Designing a minibinder against BLOC-1 subunit 1

The target is biogenesis of lysosome-related organelles complex 1 (BLOC-1) subunit 1, from the Closterium peracerosum-strigosum-littorale complex.

Target sequence: MHRTRSDRKATESTEEGVTQERLAQARVASLAAAEPLAAALRETLSEASGVREAVRQEQAVQAELGEVVCEVGRFQEQHQKWASAFNDLHTAIKLA

Starting binder: SIREIVYEKIAYIFELLDESIAMLEESDTKVSKILIPYTKSVRGTTEEIEYLFGEDVDAAADLALQKLNEPIAFEKVLSLA

Computed backbone of the complex, before any changes:
């Protein structure tokens, strides 16, 4: 296997010294510019994971609220029975 | 007699309240924990009505009317849950 790409790196010690330095500077600048982008992508992925967790928590809260509404509804039915019974009691007391 | 009818209505209210307490005690939720003390308070008021009926009929009637007109505090229950 011919390693021409590796050899290019090894052969530039003289007249290509200025050109190699400019390529090295361009690579450094590209890596320096890429680092903020990589950091932004990592932060975005972390934020997306946090959003999914927040959605799951909201769904659990909505399910819990549904249970609360159902229980309050059953209690309202019983409270209506109490109100009717207290009305009958008041009527009976007034007749006494 | 009308007096017997009054005691029958009081007994029926005790049955309704005891049934409600039993249902709430089987439910292990934030809602049931809020409603149990309230329901027991209503039962205590019913005991007071029974006592007052033997001592001061007008006071017993006033207290029964207060409970009949007591607003439902469902908004408070929901806000605490």

All structures and changes in binding described here come from a computer model's assessment of predicted interfaces, and none is measured.

Step 1 makes four edits to the starting binder, our first baseline: I to L at position 2, L to Y at 16, T to R at 46 and L to Q at 65. On the target, the old side chains touch L95 and A96, K81 and W82, F86 (faintly), and H90, respectively. Predicted affinity falls. The variant cannot be placed reliably, so no single edit can be blamed.

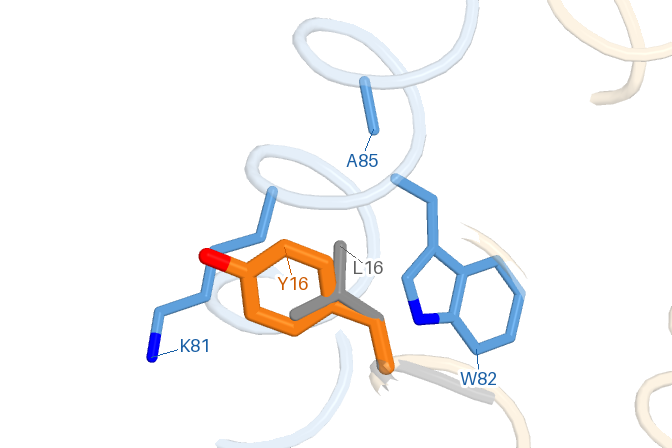
L to Y at position 16, overlaid on the earlier pose, with the old side chain gray, the new one orange and target K81, W82 and A85 blue. The close-ups each come from a single predicted structure, whose polar contacts are dashed; the text goes by what most predictions agree on, which may be fewer bonds.

Step 2 changes Y to I at position 38 and V to G at 77. The tyrosine lies against target F75 and W82, while the valine grazes target V72. The pair lowers predicted affinity and leaves the pose uncertain. Lost aromatic packing could be responsible, as could a flexible glycine within a helix.

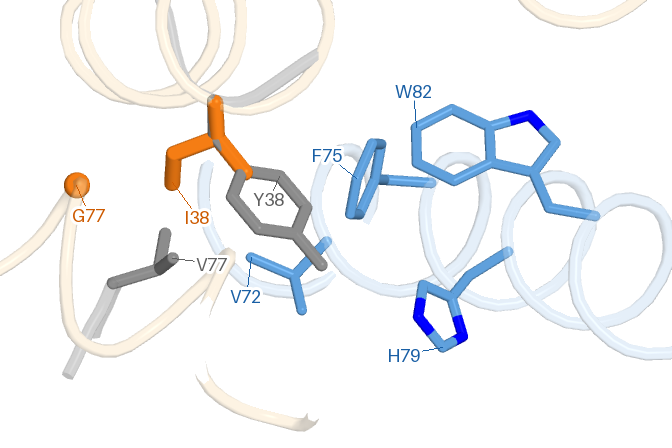
Y to I at position 38 and V to G at 77, overlaid on the earlier pose beside target V72, F75, H79 and W82.

Step 3 combines V to F at position 6, I to V at 10, Y to Q at 12 and V to L at 77. The first three old residues cover target A92 and I93, L89, and A85, respectively, and the fourth brushes target V72. Predicted affinity drops. No dependable pose emerges, though reshaping so much of the binder's first helix may spoil its fit.

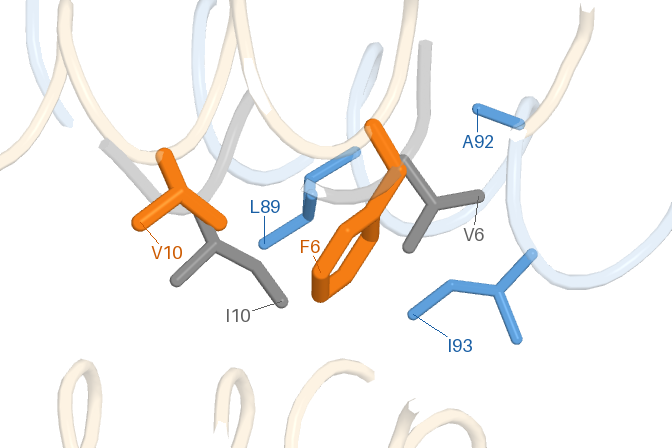
V to F at position 6 and I to V at 10, with target L89, A92 and I93.

Step 4 tries L to Y at position 16 alone, where leucine meets target K81 and W82. The result is a fall in predicted affinity. The placement is uncertain, but the larger ring may fit poorly beside the tryptophan.

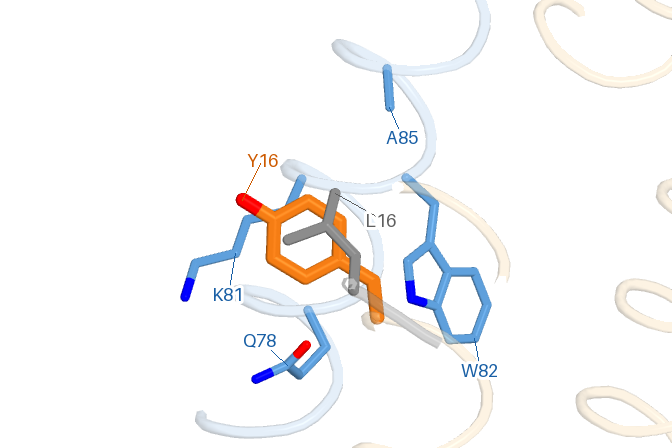
L to Y at position 16, with target Q78, K81, W82 and A85.

Step 5 changes T to M at position 39, another neighbor of target W82. Predicted affinity declines, and the model finds no convincing arrangement. Methionine may be too long for the space threonine occupies.

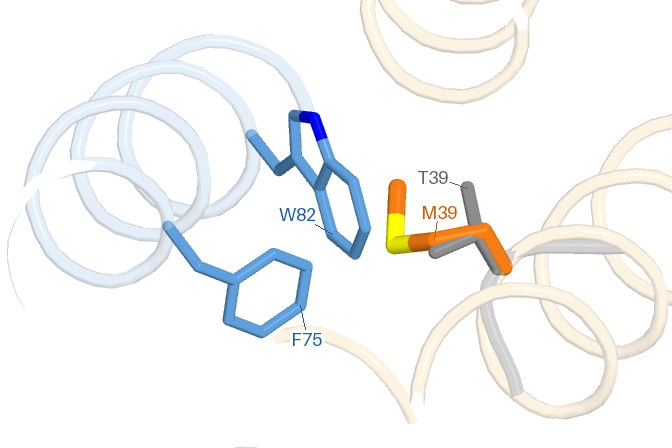
T to M at position 39, overlaid on the earlier pose near target F75 and W82.

Step 6 pairs V to L at position 42 with F to I at 74. The valine contacts target W82 and F86, and the phenylalanine target V72, F75 and Q76. Predicted affinity falls, with the pose in doubt. Both replacements remain hydrophobic, which suggests that shape matters at one or both sites.

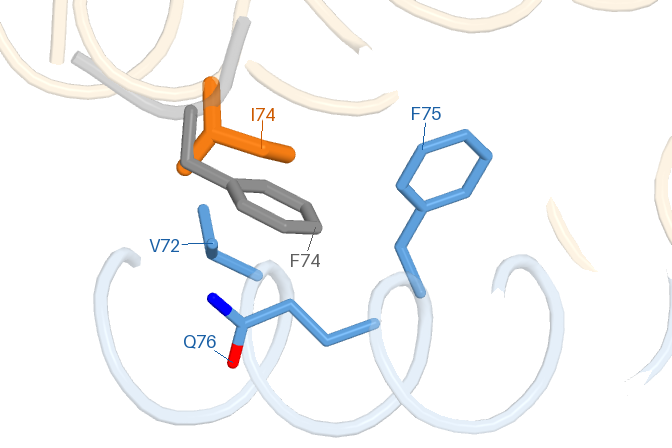
F to I at position 74, overlaid on the earlier pose near target V72, F75 and Q76.

Step 7 makes I to A at position 2, L to K at 16, L to V at 35 and A to L at 60. The old residues' target partners are L95 and A96, K81 and W82, F75, and marginally I93. Together the edits reduce predicted affinity. A lysine near target K81 could be repelled, but without a trustworthy pose this is conjecture.

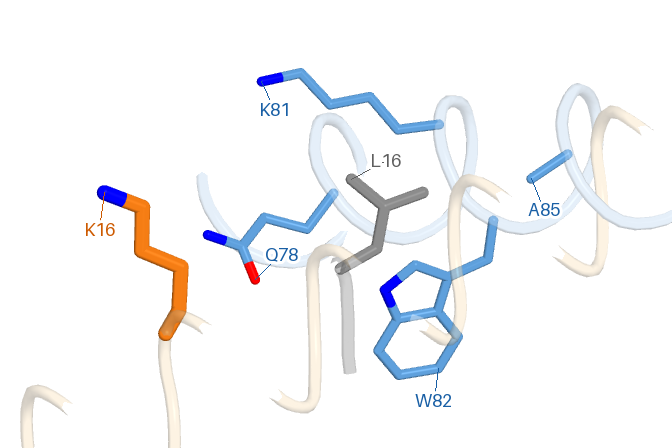
L to K at position 16, overlaid on the earlier pose near target Q78, K81, W82 and A85.

Step 8 changes V to A at position 42, which rests on target W82 and F86. Predicted affinity goes down, and the placement is again unreliable. Alanine probably fills too little of the space beside these rings.

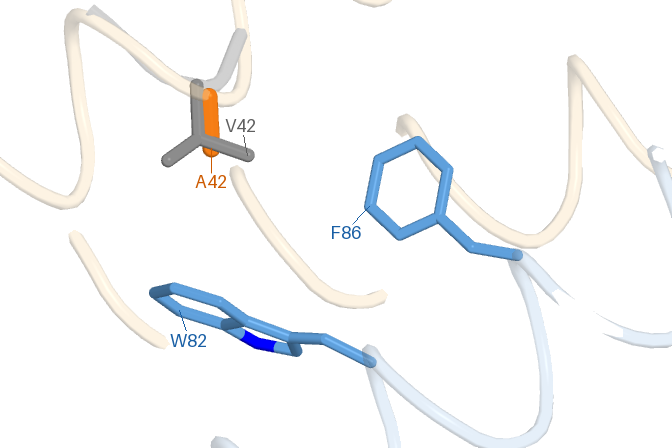
V to A at position 42, overlaid on the earlier pose near target W82 and F86.

Step 9 changes I to R at position 2, beside target L95 and A96, and K to Q at 67, on target F86. Predicted affinity rises sharply, and this becomes the baseline. Binder R2 hydrogen-bonds to the backbone of target L95 and touches A96, while binder Q67 stays on F86.

The pose also shifts. Binder I34 reaches target P36 and L37, and binder Y38 reaches target S30, while binder I72 leaves target H79 and binder F74 leaves target V72 and Q76. The new hydrogen bond, the removal of a charge from a hydrophobic patch, or the added contact with the target's N-terminal half could each help. The two edits' contributions cannot be separated.

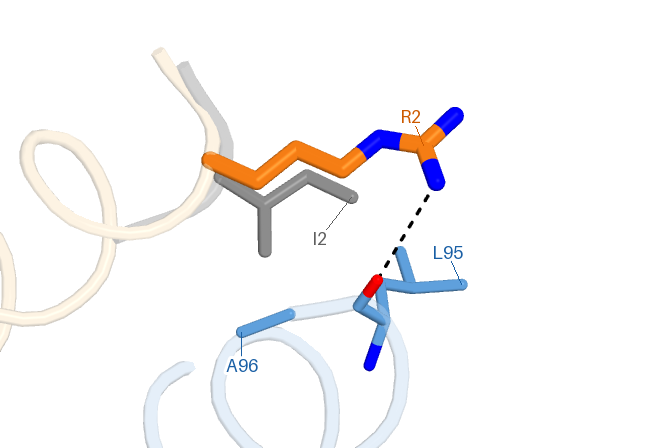
I to R at position 2, with the old binder overlaid on the new pose near target L95 and A96.

Step 10 changes K to P at position 76, which has no consistent target contact. Predicted affinity holds roughly steady, so the baseline stays. Proline finds no partner either, but the pose moves: binder I34 and Y38 lose their recent gains, and binder I72 meets target F75 and H79. These changes may offset each other.

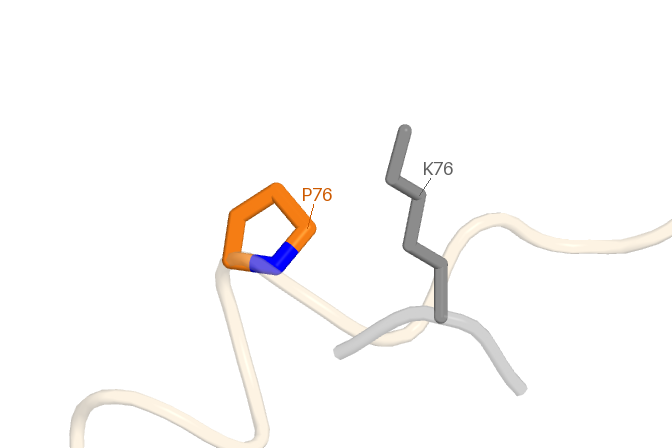
K to P at position 76, with the old binder overlaid on the new pose and no target residue near enough to draw.

Step 11 combines L to M at position 35, on target F75, with E to K at 55, which skims target E15. Predicted affinity falls steeply. Methionine still touches F75, while lysine has no steady partner despite its complementary charge. Binder F74 regains target V72, but binder Y38 loses a hydrogen bond to target H79. That loss may contribute, though which edit causes it is unclear.

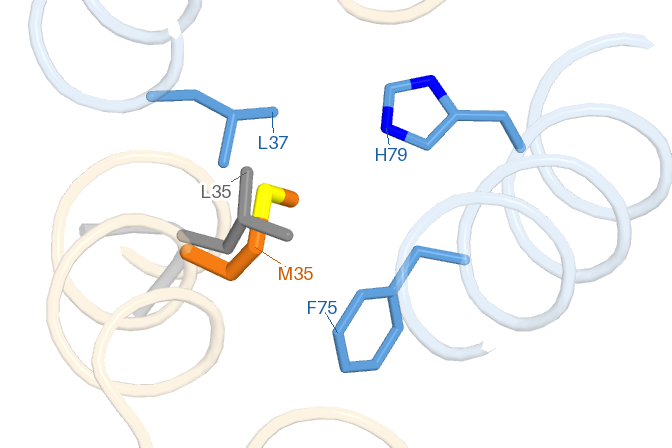
L to M at position 35, with target L37, F75 and H79.

Step 12 changes T to V at position 46, at the fringe of target F86. The edit lowers predicted affinity. Valine now sits against F86 and binder E70 gains contact with target R27, so the contacts do not explain the fall.

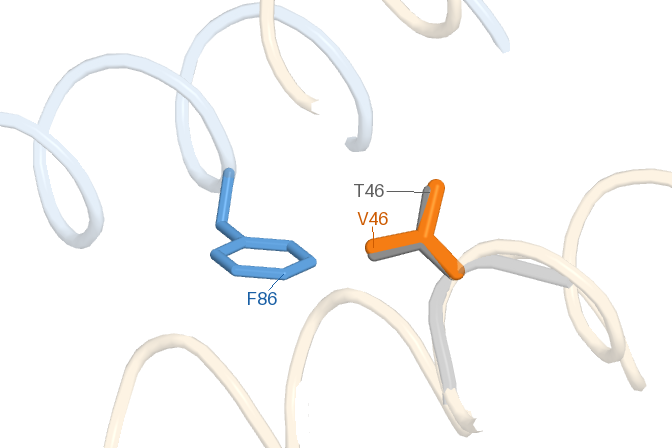
T to V at position 46, with target F86.

Step 13 changes Q to F at position 67, where glutamine lies on target F86. Predicted affinity rises, and the edit is carried forward. The ring keeps that contact, plausibly giving F86 a better hydrophobic partner. Elsewhere, binder L24 gains target F75 and binder F74 gains target V72 and Q76, although binder A64 loses target L89. Binder D56 also parts from target E15, perhaps easing repulsion between the two acids.

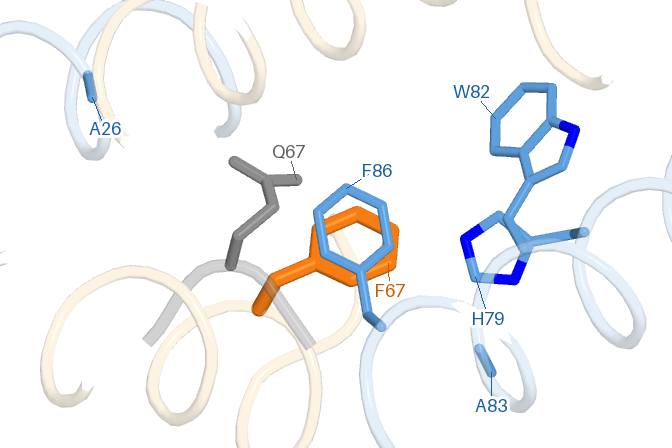
Q to F at position 67, with target A26, H79, W82, A83 and F86.

Step 14 changes P to I at position 71, where proline scarcely reaches target H79. A rise in predicted affinity makes this the baseline. Isoleucine settles against target H79, A83 and F86, while binder F74 trades target V72 and F75 for A33 and A34. The larger side chain probably fills a gap, and replacing proline restores a backbone hydrogen-bond donor that may steady the binder's third helix.

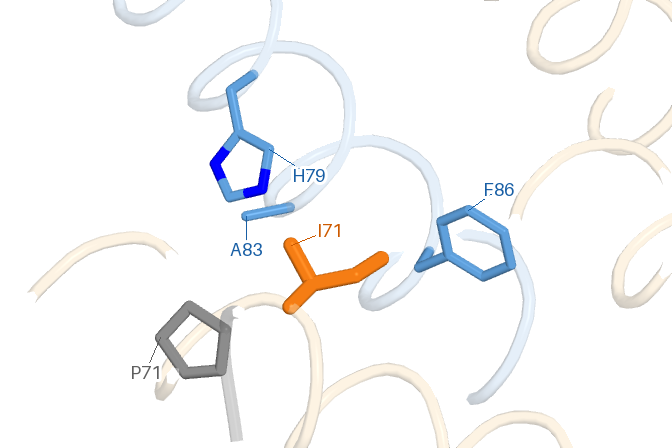
P to I at position 71, with target H79, A83 and F86.

Step 15 changes L to S at position 52, in glancing contact with target T19. Predicted affinity is essentially unchanged, and the edit is left behind. Serine has no lasting partner, and some packing elsewhere lapses, including binder I49 on target L89. Position 52 seems peripheral.

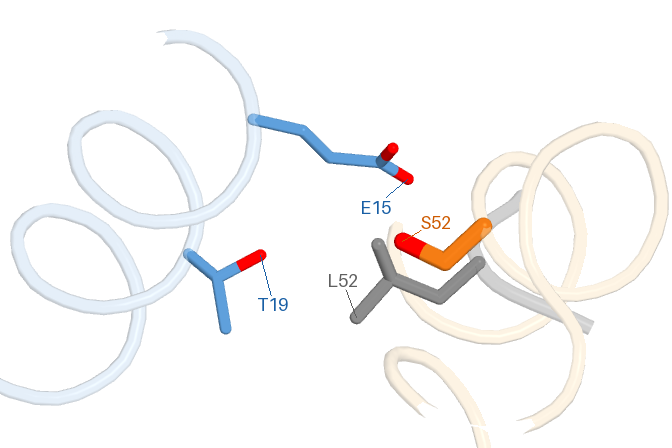
L to S at position 52, with target E15 and T19.

Step 16 tries K to P at position 76 on the current baseline, where lysine still lacks a regular target partner. Predicted affinity stays about level, and lysine is retained. Binder V31 gains target V72 and binder E75 loses packing against target Q76, but the proline itself stays out of the interface, which may be why it is tolerated.

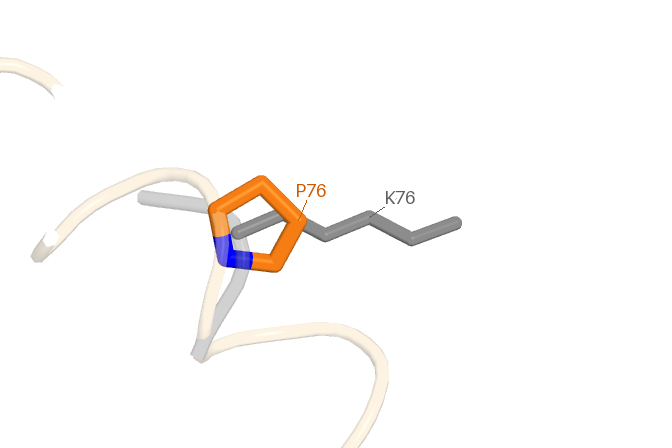
K to P at position 76, with no target residue near enough to draw.

Step 17 changes Q to E at position 66, which leans on target L23. There is little change in predicted affinity, so the baseline stands. Glutamate only brushes L23, and binder V77 loses target A34. The new charge forms no salt bridge here and apparently adds little.

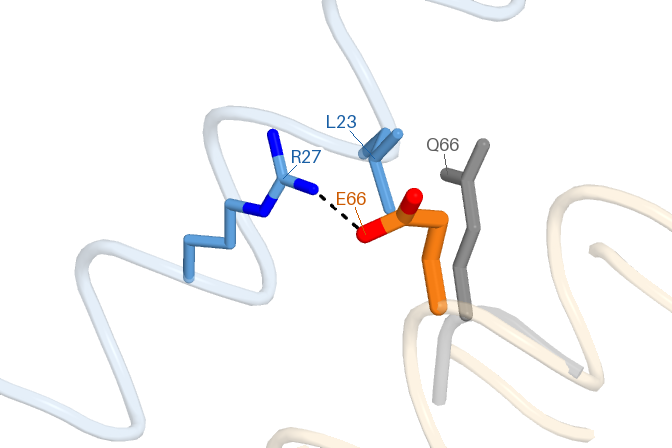
Q to E at position 66, with target L23 and R27.

Step 18 combines R to I at position 2, S to F at 20, Q to E at 66 and F to Q at 67. Beforehand, the arginine hydrogen-bonds to target L95 and touches A96, and the serine hydrogen-bonds to target W82. The glutamine contacts target L23, and the phenylalanine target A26 and F86. Predicted affinity rises, and all four edits enter the baseline.

Binder F20 now nestles among target F75, Q78 and W82, and binder E66 forms a salt bridge with target R27 while keeping L23. Binder I2 rests on target L95 and A96, and binder Q67 on target F86. Among other changes, binder S27 loses its hydrogen bond to target E71. Broader aromatic packing at position 20 is an appealing explanation, but that edit is never tested alone. Glutamate at 66 is neutral by itself, and phenylalanine beats glutamine at 67 in step 13, so a winning combination need not consist only of helpful edits.

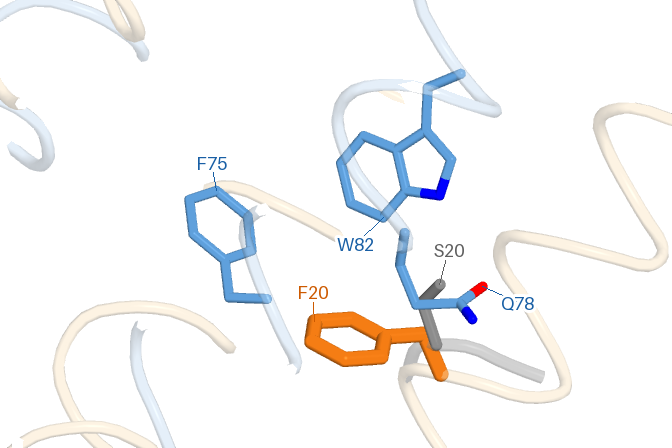
S to F at position 20, with target F75, Q78 and W82.

Step 19 changes D to L at position 56, a loop residue just within reach of target E15. Predicted affinity plunges, and no reliable pose remains. So faint a contact hardly explains this. Aspartate often stabilizes turns and helix ends, so the damage may be to the binder's own shape.

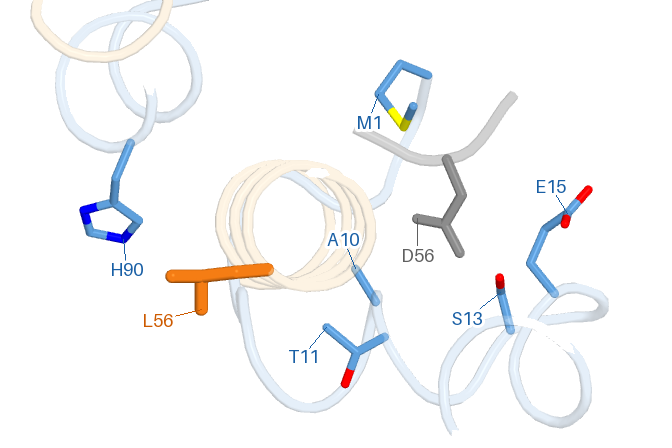
D to L at position 56, overlaid on the earlier pose near target M1, A10, T11, S13, E15 and H90.

The best design is that of step 18, with predicted affinity far above the start. Its net edits are S to F at position 20, Q to E at 66, K to Q at 67 and P to I at 71, and its interface is modelled with confidence.

Final binder: SIREIVYEKIAYIFELLDEFIAMLEESDTKVSKILIPYTKSVRGTTEEIEYLFGEDVDAAADLALEQLNEIIAFEKVLSLA

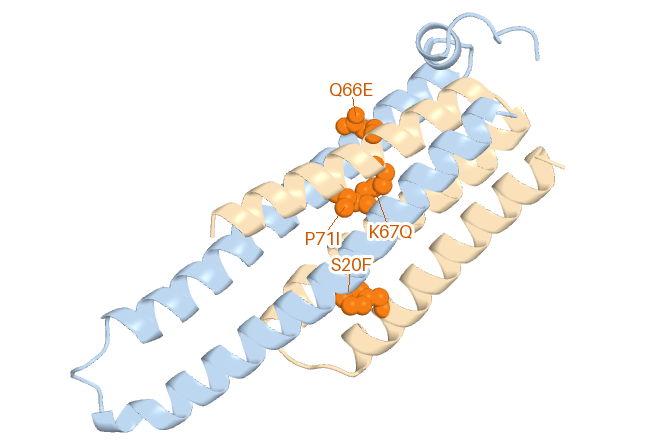
The whole final complex, with the target pale blue, the binder pale orange and side chains that differ from the start as orange spheres.

The predictions favor a binder that covers the target's helical stripe of F75, W82, F86, L89 and I93 with closely fitted, mostly nonpolar side chains. Binder V6, I10, I13, I49 and F53 cover the aliphatic end, while L16, F20, L35, Y38, T39, V42 and I71 surround the rings. Single edits support isoleucine over proline at 71 and phenylalanine over glutamine at 67, although the best design carries glutamine. Phenylalanine at 20 is supported only in combination.

The favored pose also engages the target's N-terminal half through hydrophobic binder residues I34, L63, F74 and L78. Polar contacts complete it: binder Y38 hydrogen-bonds to target H79, and the binder's acidic E66 and E70 pair with target R27.

The predictions disfavor tyrosine at binder position 16, methionine at 39 and alanine at 42, suggesting that size matters around target W82. They also disfavor valine at 46 and, strongly, leucine in place of aspartate at 56. Added hydrophobic bulk appears to be favored only where the target has room and a surface to receive it.